Engineer: An aspartate sits in a loop of our target, among largely hydrophobic neighbours. The protein is a methyltransferase type 11 domain-containing protein from the TACK group, and the binder is a nanobody.

The target sequence: MCNIAVIEFFHHYAEVDEFKDKVVLEIGSKYVNGSVRPFIEKFLKPKLYIGIDLEPGLYVDIVTTAEAATNIFGVNRFDVVISTEVIEHVYDWQRVINAIKEVLKPGGYIYI

The starting nanobody: EVQLVESGGGLVQAGGSLRLSCVASGITLKNNSLAWYRQPPGNERDWVATIVGDSTFYADSVKGRFTVSRDNAKNTLYLQMNSLEPEDTATYYCWDLRADIWGQGTLVTVSS

In silico complex, binder last:
């Protein structure tokens, strides 16, 4: 779920040079009531944007767990990881954070 | 009207190969996120492979054996399946992220 405040945050504060030509992973990407992805793709122009979620749906490129991300994508793959609400809903958040750290490039950004 | 039509399924002996096709109409597949899923008899639909731009991703069970590709001129998604095993028996579906639609499926049966 991506509430309106998170979308407005990206509209006001996301910088083009943080995203342009960058490789982006969104964890918990399934569209429910809104998504940051259309804004990011249209205006910030990342090189590659991949969304993952536990269920298929709009804006879900791959149905998988966050914990499996390293196995699917490899280490040091993404410049930016977006995970706006996933951690507050999982019991084993440490495993999710560890996966994020593994797939994120050194010096990469995390939006939580 | 947007449609995805899978074809190329059939009966094949273990160790054999098949190439599945998914032809799209009403939408262009260029630059879209496209995926193959499969549903084994009596089981849930499982993710197989995804292509986003020039990047491809595979489930562990098919890595090294299956190759997903796209022909933009023919508006067609392909799945090349090599070294087939009886466990690959399933109805195979293609899926387009942006349209959030599934094809009708094509049955693959791998005999021992």

How do they meet?

Analyst: The structures and outcomes here are all predictions, with no measured affinities behind them. Numbering is sequential along each chain, not an antibody scheme. That aspartate is target Asp61, which hydrogen-bonds to binder Ser33 in CDR1 and, through its backbone, to binder Thr50 in CDR2. CDR2 also covers a hydrophobic patch, CDR3 lies along the loop leading to the aspartate, and the framework adds further contacts.

Engineer: The first trial is S33P+F57S+D100I. Binder Ser33 bonds to target Asp61, binder Phe57 rests against target Ile50, Ile62, Ile72 and Phe73, and binder Asp100 meets target Gly57. Which way does affinity shift?

Analyst: Downward; it likely drops, so the starting design stays. No reliable binding arrangement emerges. Losing both a hydroxyl and a well-packed ring could explain that, though the substitutions can't be separated.

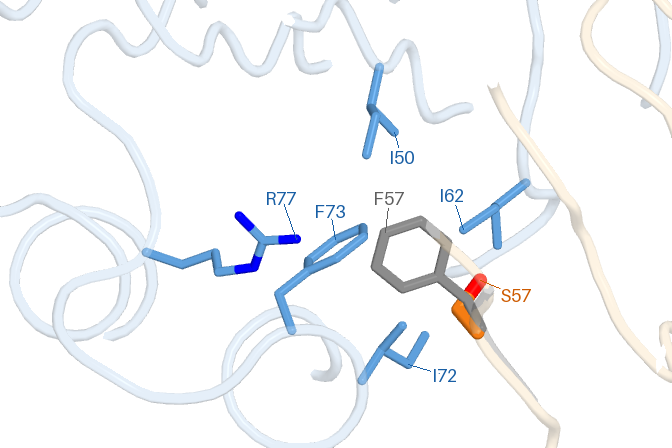
F57S laid onto the earlier pose near target Ile50, Ile62, Ile72 and Phe73, with the old side chain gray, the new one orange and target residues blue. Dashes in these pictures mark polar contacts in a single prediction; the text goes by what most predictions agree on, which may be fewer bonds.

Engineer: If the binder carried D100Q, replacing the CDR3 aspartate against target Gly57, would binding get stronger?

Analyst: Yes, it is predicted to, making this the best design so far. Binder Gln100 touches target Gly57 and Leu58 and hydrogen-bonds to the latter's backbone, probably helped by its longer, neutral side chain. That seems to outweigh the contacts that binder Val52, Phe57 and Trp95 lose with target Asp61, Ile72 and Val60, respectively.

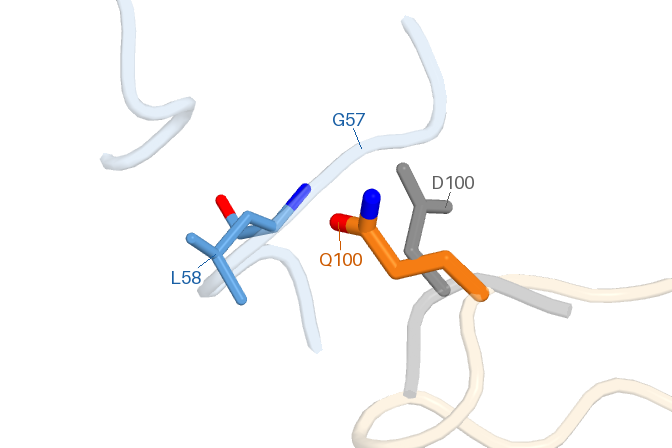
D100Q beside target Gly57 and Leu58.

Engineer: With D100Q carried forward, what happens when S33Y replaces the serine bonded to target Asp61?

Analyst: Binding probably deteriorates sharply, and the nanobody can't be placed with confidence. Tyrosine keeps a hydroxyl, but its ring likely holds that group too far out to make the same bond.

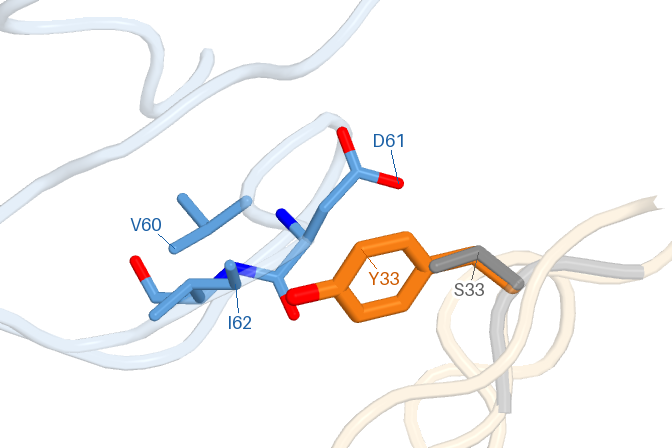
S33Y laid onto the earlier pose near target Val60, Asp61 and Ile62.

Engineer: And S33V, at that same partner of target Asp61? Which direction?

Analyst: Steeply downward in the prediction, with no dependable complex. Valine is much smaller than tyrosine but lacks a hydroxyl, which suggests that the hydrogen bond matters as well as size.

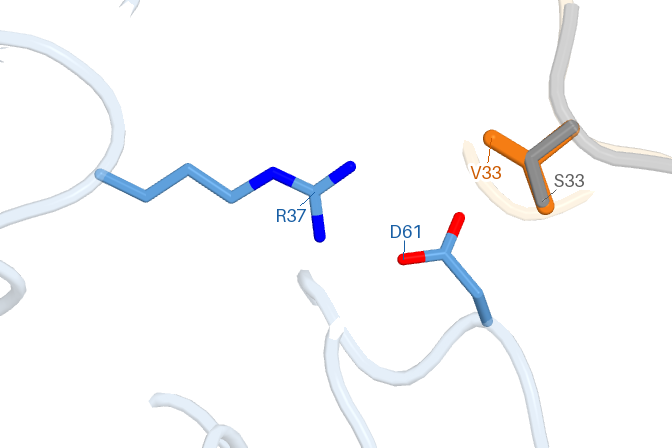
S33V laid onto the earlier pose near target Arg37 and Asp61.

Engineer: Binder Ser55 in CDR2 only grazes target Leu48. Would S55I strengthen binding?

Analyst: No, it is expected to weaken instead, so serine stays. The isoleucine does settle against target Leu48, so the contacts don't explain the decline.

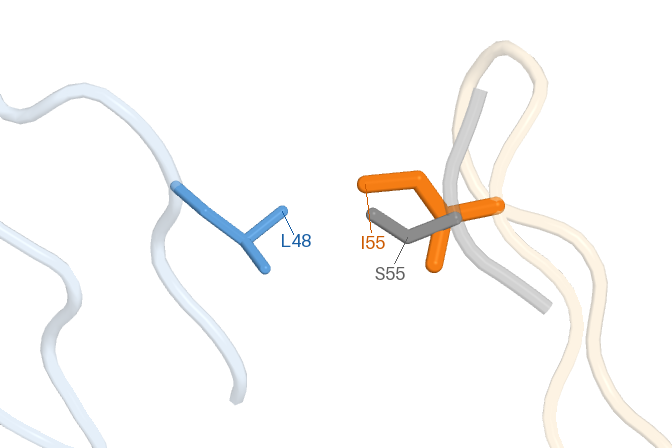
S55I beside target Leu48.

Engineer: What happens with V52S+L97D+Q100D? Binder Val52 covers target Leu48 and Ile50, binder Leu97 lies along target Leu58, Tyr59 and Val60, and binder Gln100 bonds to the backbone of target Leu58.

Analyst: Binding probably deteriorates badly, and the placement becomes uncertain. The set undoes D100Q, removes hydrophobic packing and brings negative charge near target Asp61. Any of these could contribute.

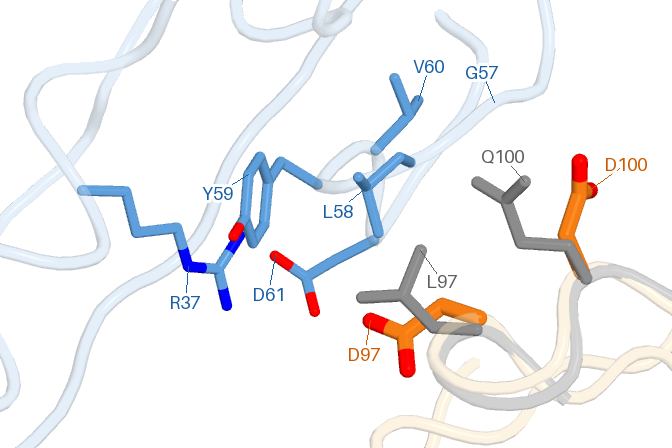
L97D+Q100D laid onto the earlier pose along target Gly57 to Asp61.

Engineer: Predict the direction for V52Y alone, replacing the valine against target Leu48 and Ile50.

Analyst: Downward; affinity likely drops a long way, and no contacts can be trusted. Those target residues lie on a strand, which may leave too little room for an aromatic ring.

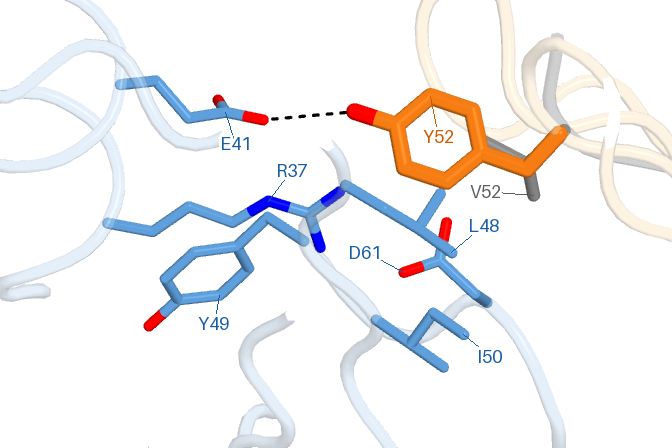
V52Y near target Leu48, Tyr49, Ile50 and Asp61.

Engineer: Would S33N+V52H+Q100D bind more strongly? The serine bonds to target Asp61, the valine meets target Leu48 and Ile50, and the glutamine meets target Gly57 and Leu58.

Analyst: No, predicted binding is far weaker, with no settled arrangement. Beyond giving up the glutamine, this puts larger polar groups at two apparently snug positions, though neither can be singled out.

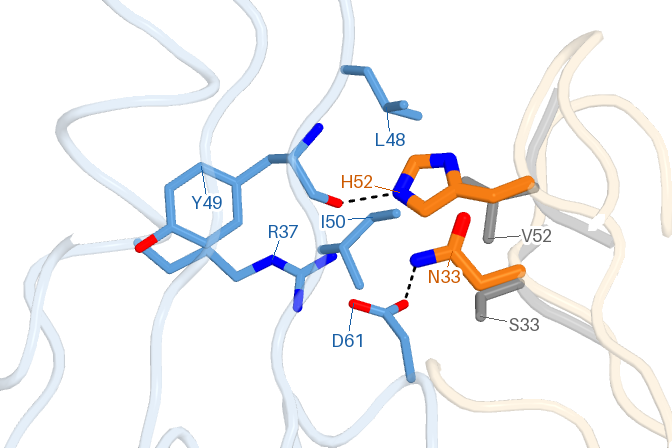
V52H+S33N near target Arg37, Leu48, Ile50 and Asp61.

Engineer: What does T50N+F57Y+Q100Y do? Binder Thr50 bonds to target Asp61's backbone and touches target Ile62. Binder Phe57 meets target Ile50, Ile62 and Phe73, and binder Gln100 meets target Gly57 and Leu58.

Analyst: Binding probably deteriorates greatly, leaving the complex unresolved. Both bonds to the target backbone may be lost, and binder Tyr57 would bring a hydroxyl into a hydrophobic patch.

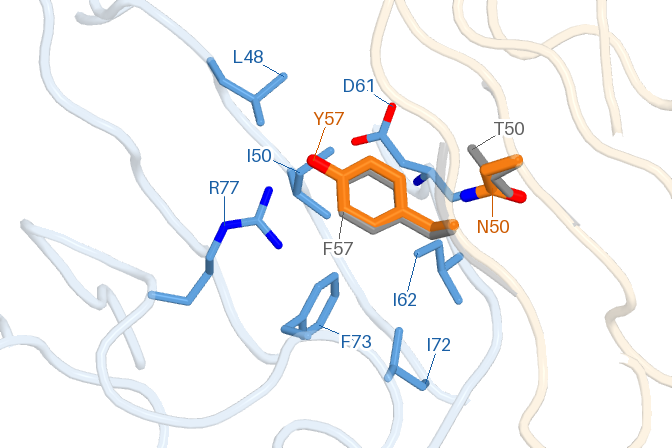
F57Y+T50N laid onto the earlier pose near target Ile50, Asp61, Ile62 and Phe73.

Engineer: Which way for S33R+F57L+Y58F? The serine bonds to target Asp61, the phenylalanine covers that patch, and binder Tyr58 in CDR2 just brushes target Ile72.

Analyst: Far downward, by prediction, without a credible fit. Arginine could pair with aspartate in principle, but may be too long here, while leucine may cover less of the patch.

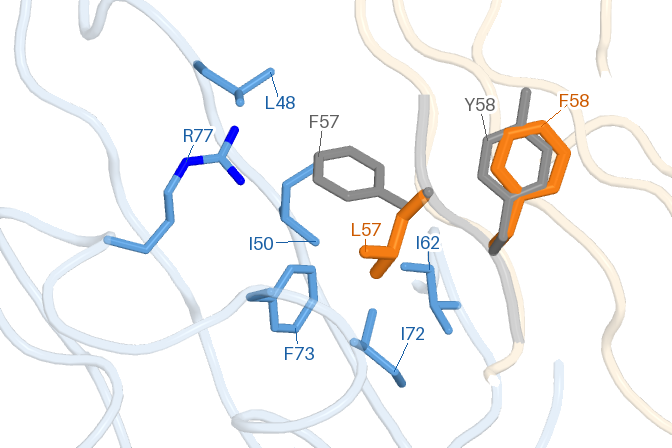
F57L+Y58F laid onto the earlier pose near target Ile50, Ile62, Ile72 and Phe73.

Engineer: Would T50R+F57Y+L97V strengthen binding? The threonine meets target Asp61 and Ile62, the phenylalanine the hydrophobic patch, and the leucine target Leu58 to Val60.

Analyst: No, it is expected to weaken severely, and the binder has no clear position. Arginine may crowd the threonine's place against the target backbone, but the other substitutions could share the blame.

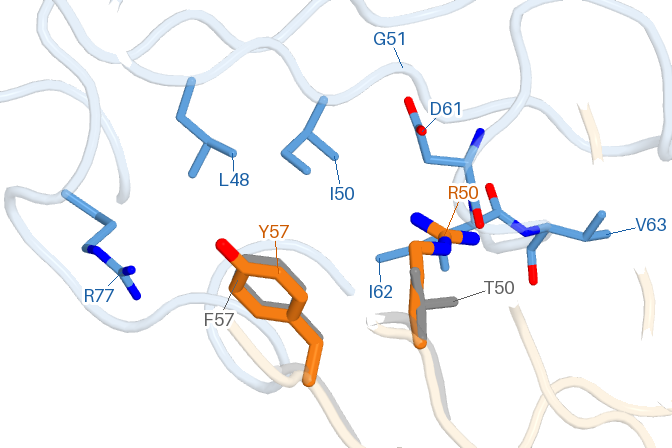
F57Y+T50R laid onto the earlier pose near target Ile50, Asp61, Ile62 and Val63.

Engineer: What happens with T50Y alone, at the threonine touching target Ile62 and bonded to target Asp61's backbone?

Analyst: Binding probably falls off sharply, with no convincing complex. This isolates the position and suggests that a short side chain reaches the backbone where a large ring cannot fit.

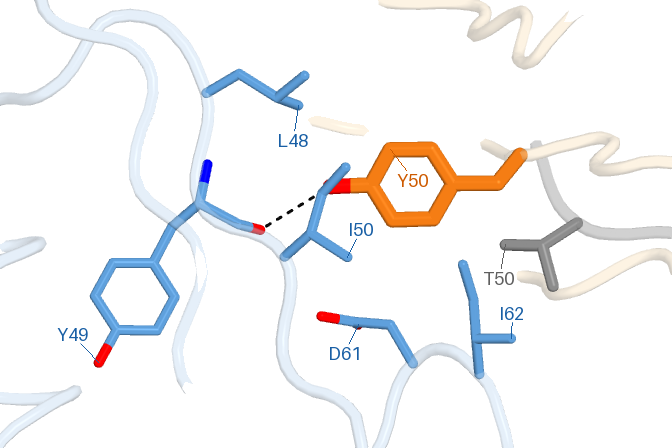
T50Y near target Ile50, Asp61 and Ile62.

Engineer: Predict the direction for S33D+Y58K+Q100R. The serine bonds to target Asp61, the tyrosine skims target Ile72, and the glutamine lies against target Gly57 and Leu58.

Analyst: Downward; affinity likely drops heavily, and the geometry is uncertain. An aspartate facing target Asp61 could repel it, although the two new positive charges aren't tested separately.

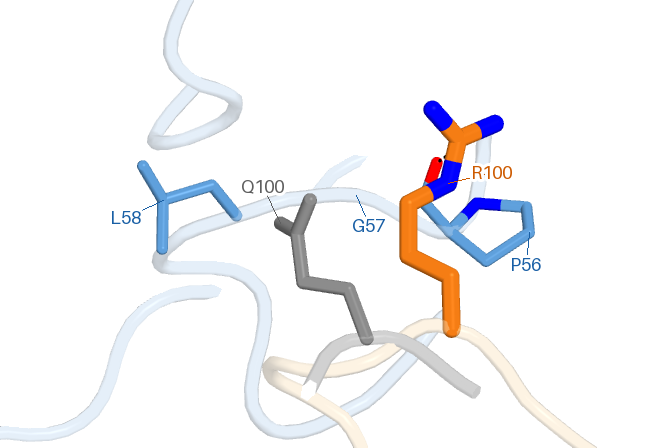
Q100R near target Pro56, Gly57 and Leu58.

Engineer: Would S33R+Y58W+L97Y bind more tightly? The old residues respectively bond to target Asp61, graze target Ile72 and line target Leu58 to Val60.

Analyst: No, modelled binding is much weaker, with no reliable placement. All three side chains grow and the serine's hydroxyl disappears, so crowding and a lost bond are both plausible.

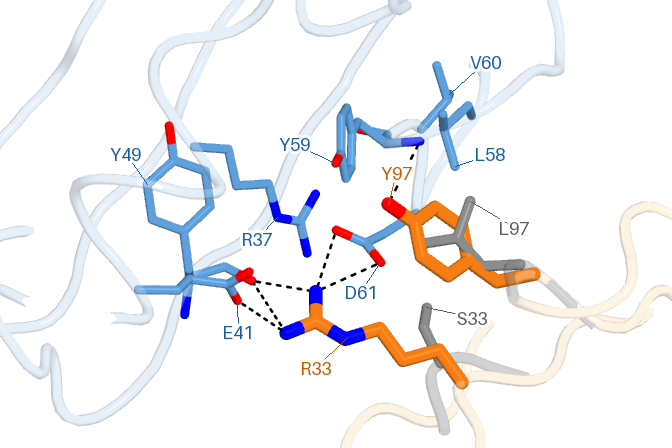
L97Y+S33R near target Arg37, Tyr59, Val60 and Asp61.

Engineer: What about S33N+T50W+F57R? The serine and threonine both bond to target Asp61, and the phenylalanine sits on target Ile50, Ile62 and Phe73.

Analyst: Binding probably deteriorates drastically, and no firm arrangement appears. The set likely disturbs the hydrogen bonds and the neighbouring hydrophobic packing together.

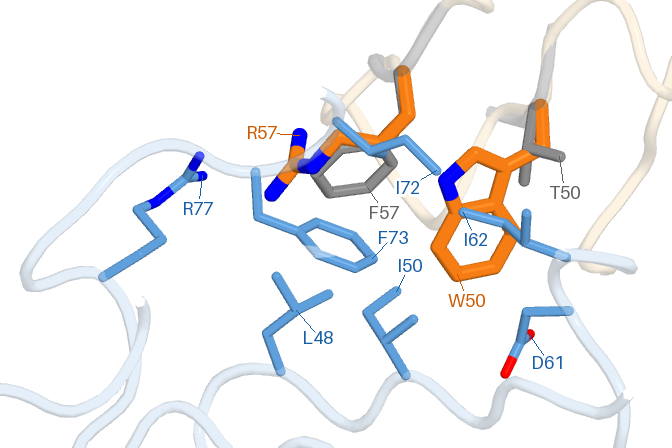
F57R+T50W laid onto the earlier pose near target Ile50, Asp61, Ile62 and Phe73.

Engineer: Which direction for T50D+F57K+L97V? These replace the binder's contacts with target Asp61 and Ile62, the hydrophobic patch, and target Leu58 to Val60, respectively.

Analyst: Downward; affinity likely plunges, with no trustworthy contacts to inspect. An acid beside target Asp61 and a lysine on nonpolar surface both look costly. The best design so far still carries only D100Q.

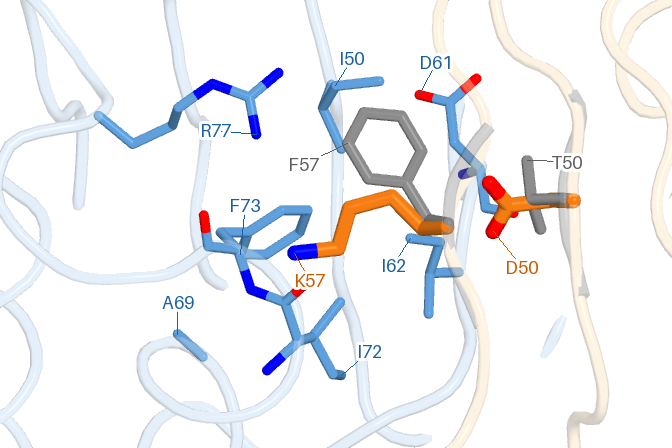
F57K+T50D laid onto the earlier pose near target Ile50, Asp61, Ile62 and Phe73.

Engineer: Would N32D+V52I+L97G strengthen binding? Binder Asn32 in CDR1 has no consistent target contact, the valine covers target Leu48 and Ile50, and the leucine lines target Leu58 to Val60.

Analyst: Yes, predicted binding gets stronger, and all three substitutions carry forward. Binder Asp32 still has no steady partner, binder Ile52 rests on target Leu48, and binder Gly97 hardly reaches target Leu58. Binder Phe57 regains target Ile72, while binder Tyr37 loses a hydrogen bond to target Val63's backbone. These contacts don't readily explain the gain, but the leucine appears dispensable in this combination.

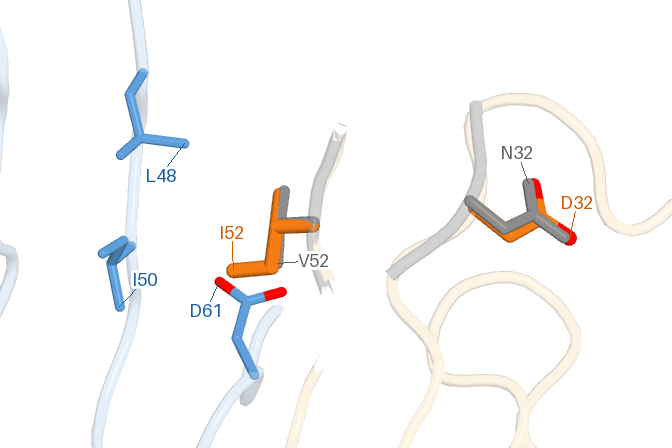
V52I+N32D shown with target Leu48, Ile50 and Asp61.

Engineer: What happens on adding S55D+G97H+Q100E? The serine grazes target Leu48, the glycine grazes target Leu58, and the glutamine touches target Gly57 and Leu58, bonding to the latter's backbone.

Analyst: Binding probably improves, so these are kept. Binder Asp55 forms a salt bridge with target Arg77, which binder Phe57 now touches too. Binder His97 lies against target Tyr59, Val60 and Asp61, hydrogen-bonding to that tyrosine's backbone and to the aspartate. Binder Glu100 keeps only the packing against target Leu58. The new polar contacts plausibly outweigh the lost backbone bond, though no single substitution can take the credit.

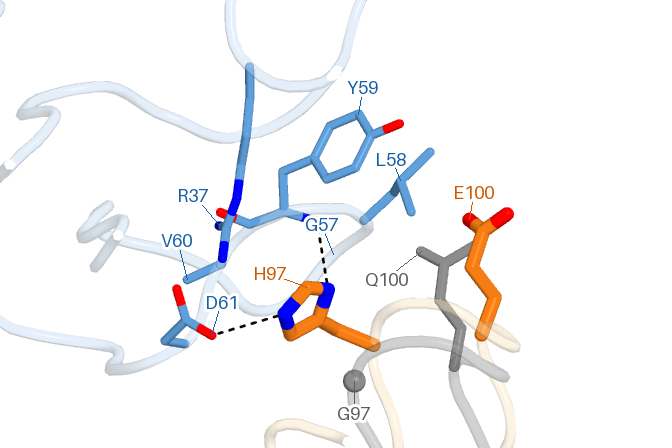
G97H+Q100E along target Gly57 to Asp61.

Engineer: Which design is best overall?

Analyst: That one, carrying N32D+V52I+S55D+L97H+D100E relative to the start. It is predicted to bind far better than the starting nanobody, with moderate confidence in the interface.

Its sequence: EVQLVESGGGLVQAGGSLRLSCVASGITLKNDSLAWYRQPPGNERDWVATIIGDDTFYADSVKGRFTVSRDNAKNTLYLQMNSLEPEDTATYYCWDHRAEIWGQGTLVTVSS

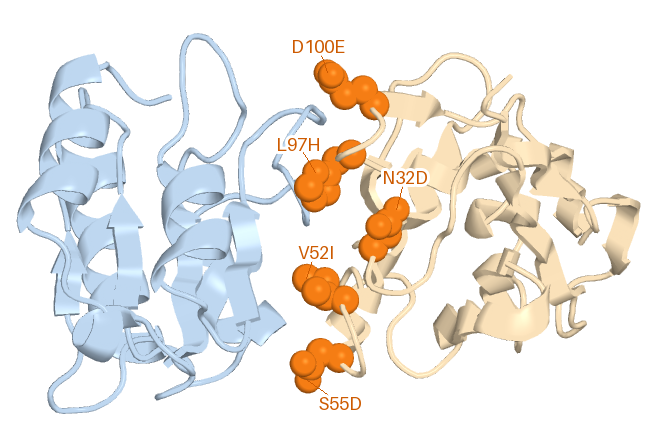
The whole final complex, with the target pale blue, the binder pale orange and side chains that differ from the start as orange spheres.

Engineer: So what does this target want from a binder?

Analyst: The predictions favor small hydroxyl side chains, binder Ser33 and Thr50, at target Asp61. Next to them they favor a branched aliphatic residue at binder position 52, against target Leu48, and phenylalanine at binder position 57 on the hydrophobic patch, although that ring is only ever replaced alongside other residues. The unvaried binder residues Tyr37, Trp47, Trp95 and Trp102 supply further packing, while binder Asp60 and Lys63 hydrogen-bond to target Asn71.

There is more freedom around that core. Glutamine is favored over aspartate at binder position 100, and the best predicted combination has glutamate there, histidine at binder position 97 along the target loop, and aspartate at binder position 55 facing target Arg77. The predictions argue against bulky rings at binder positions 33, 50 and 52, against giving up the hydroxyl of binder Ser33 and, less directly, against charged side chains at binder positions 33, 50 and 57.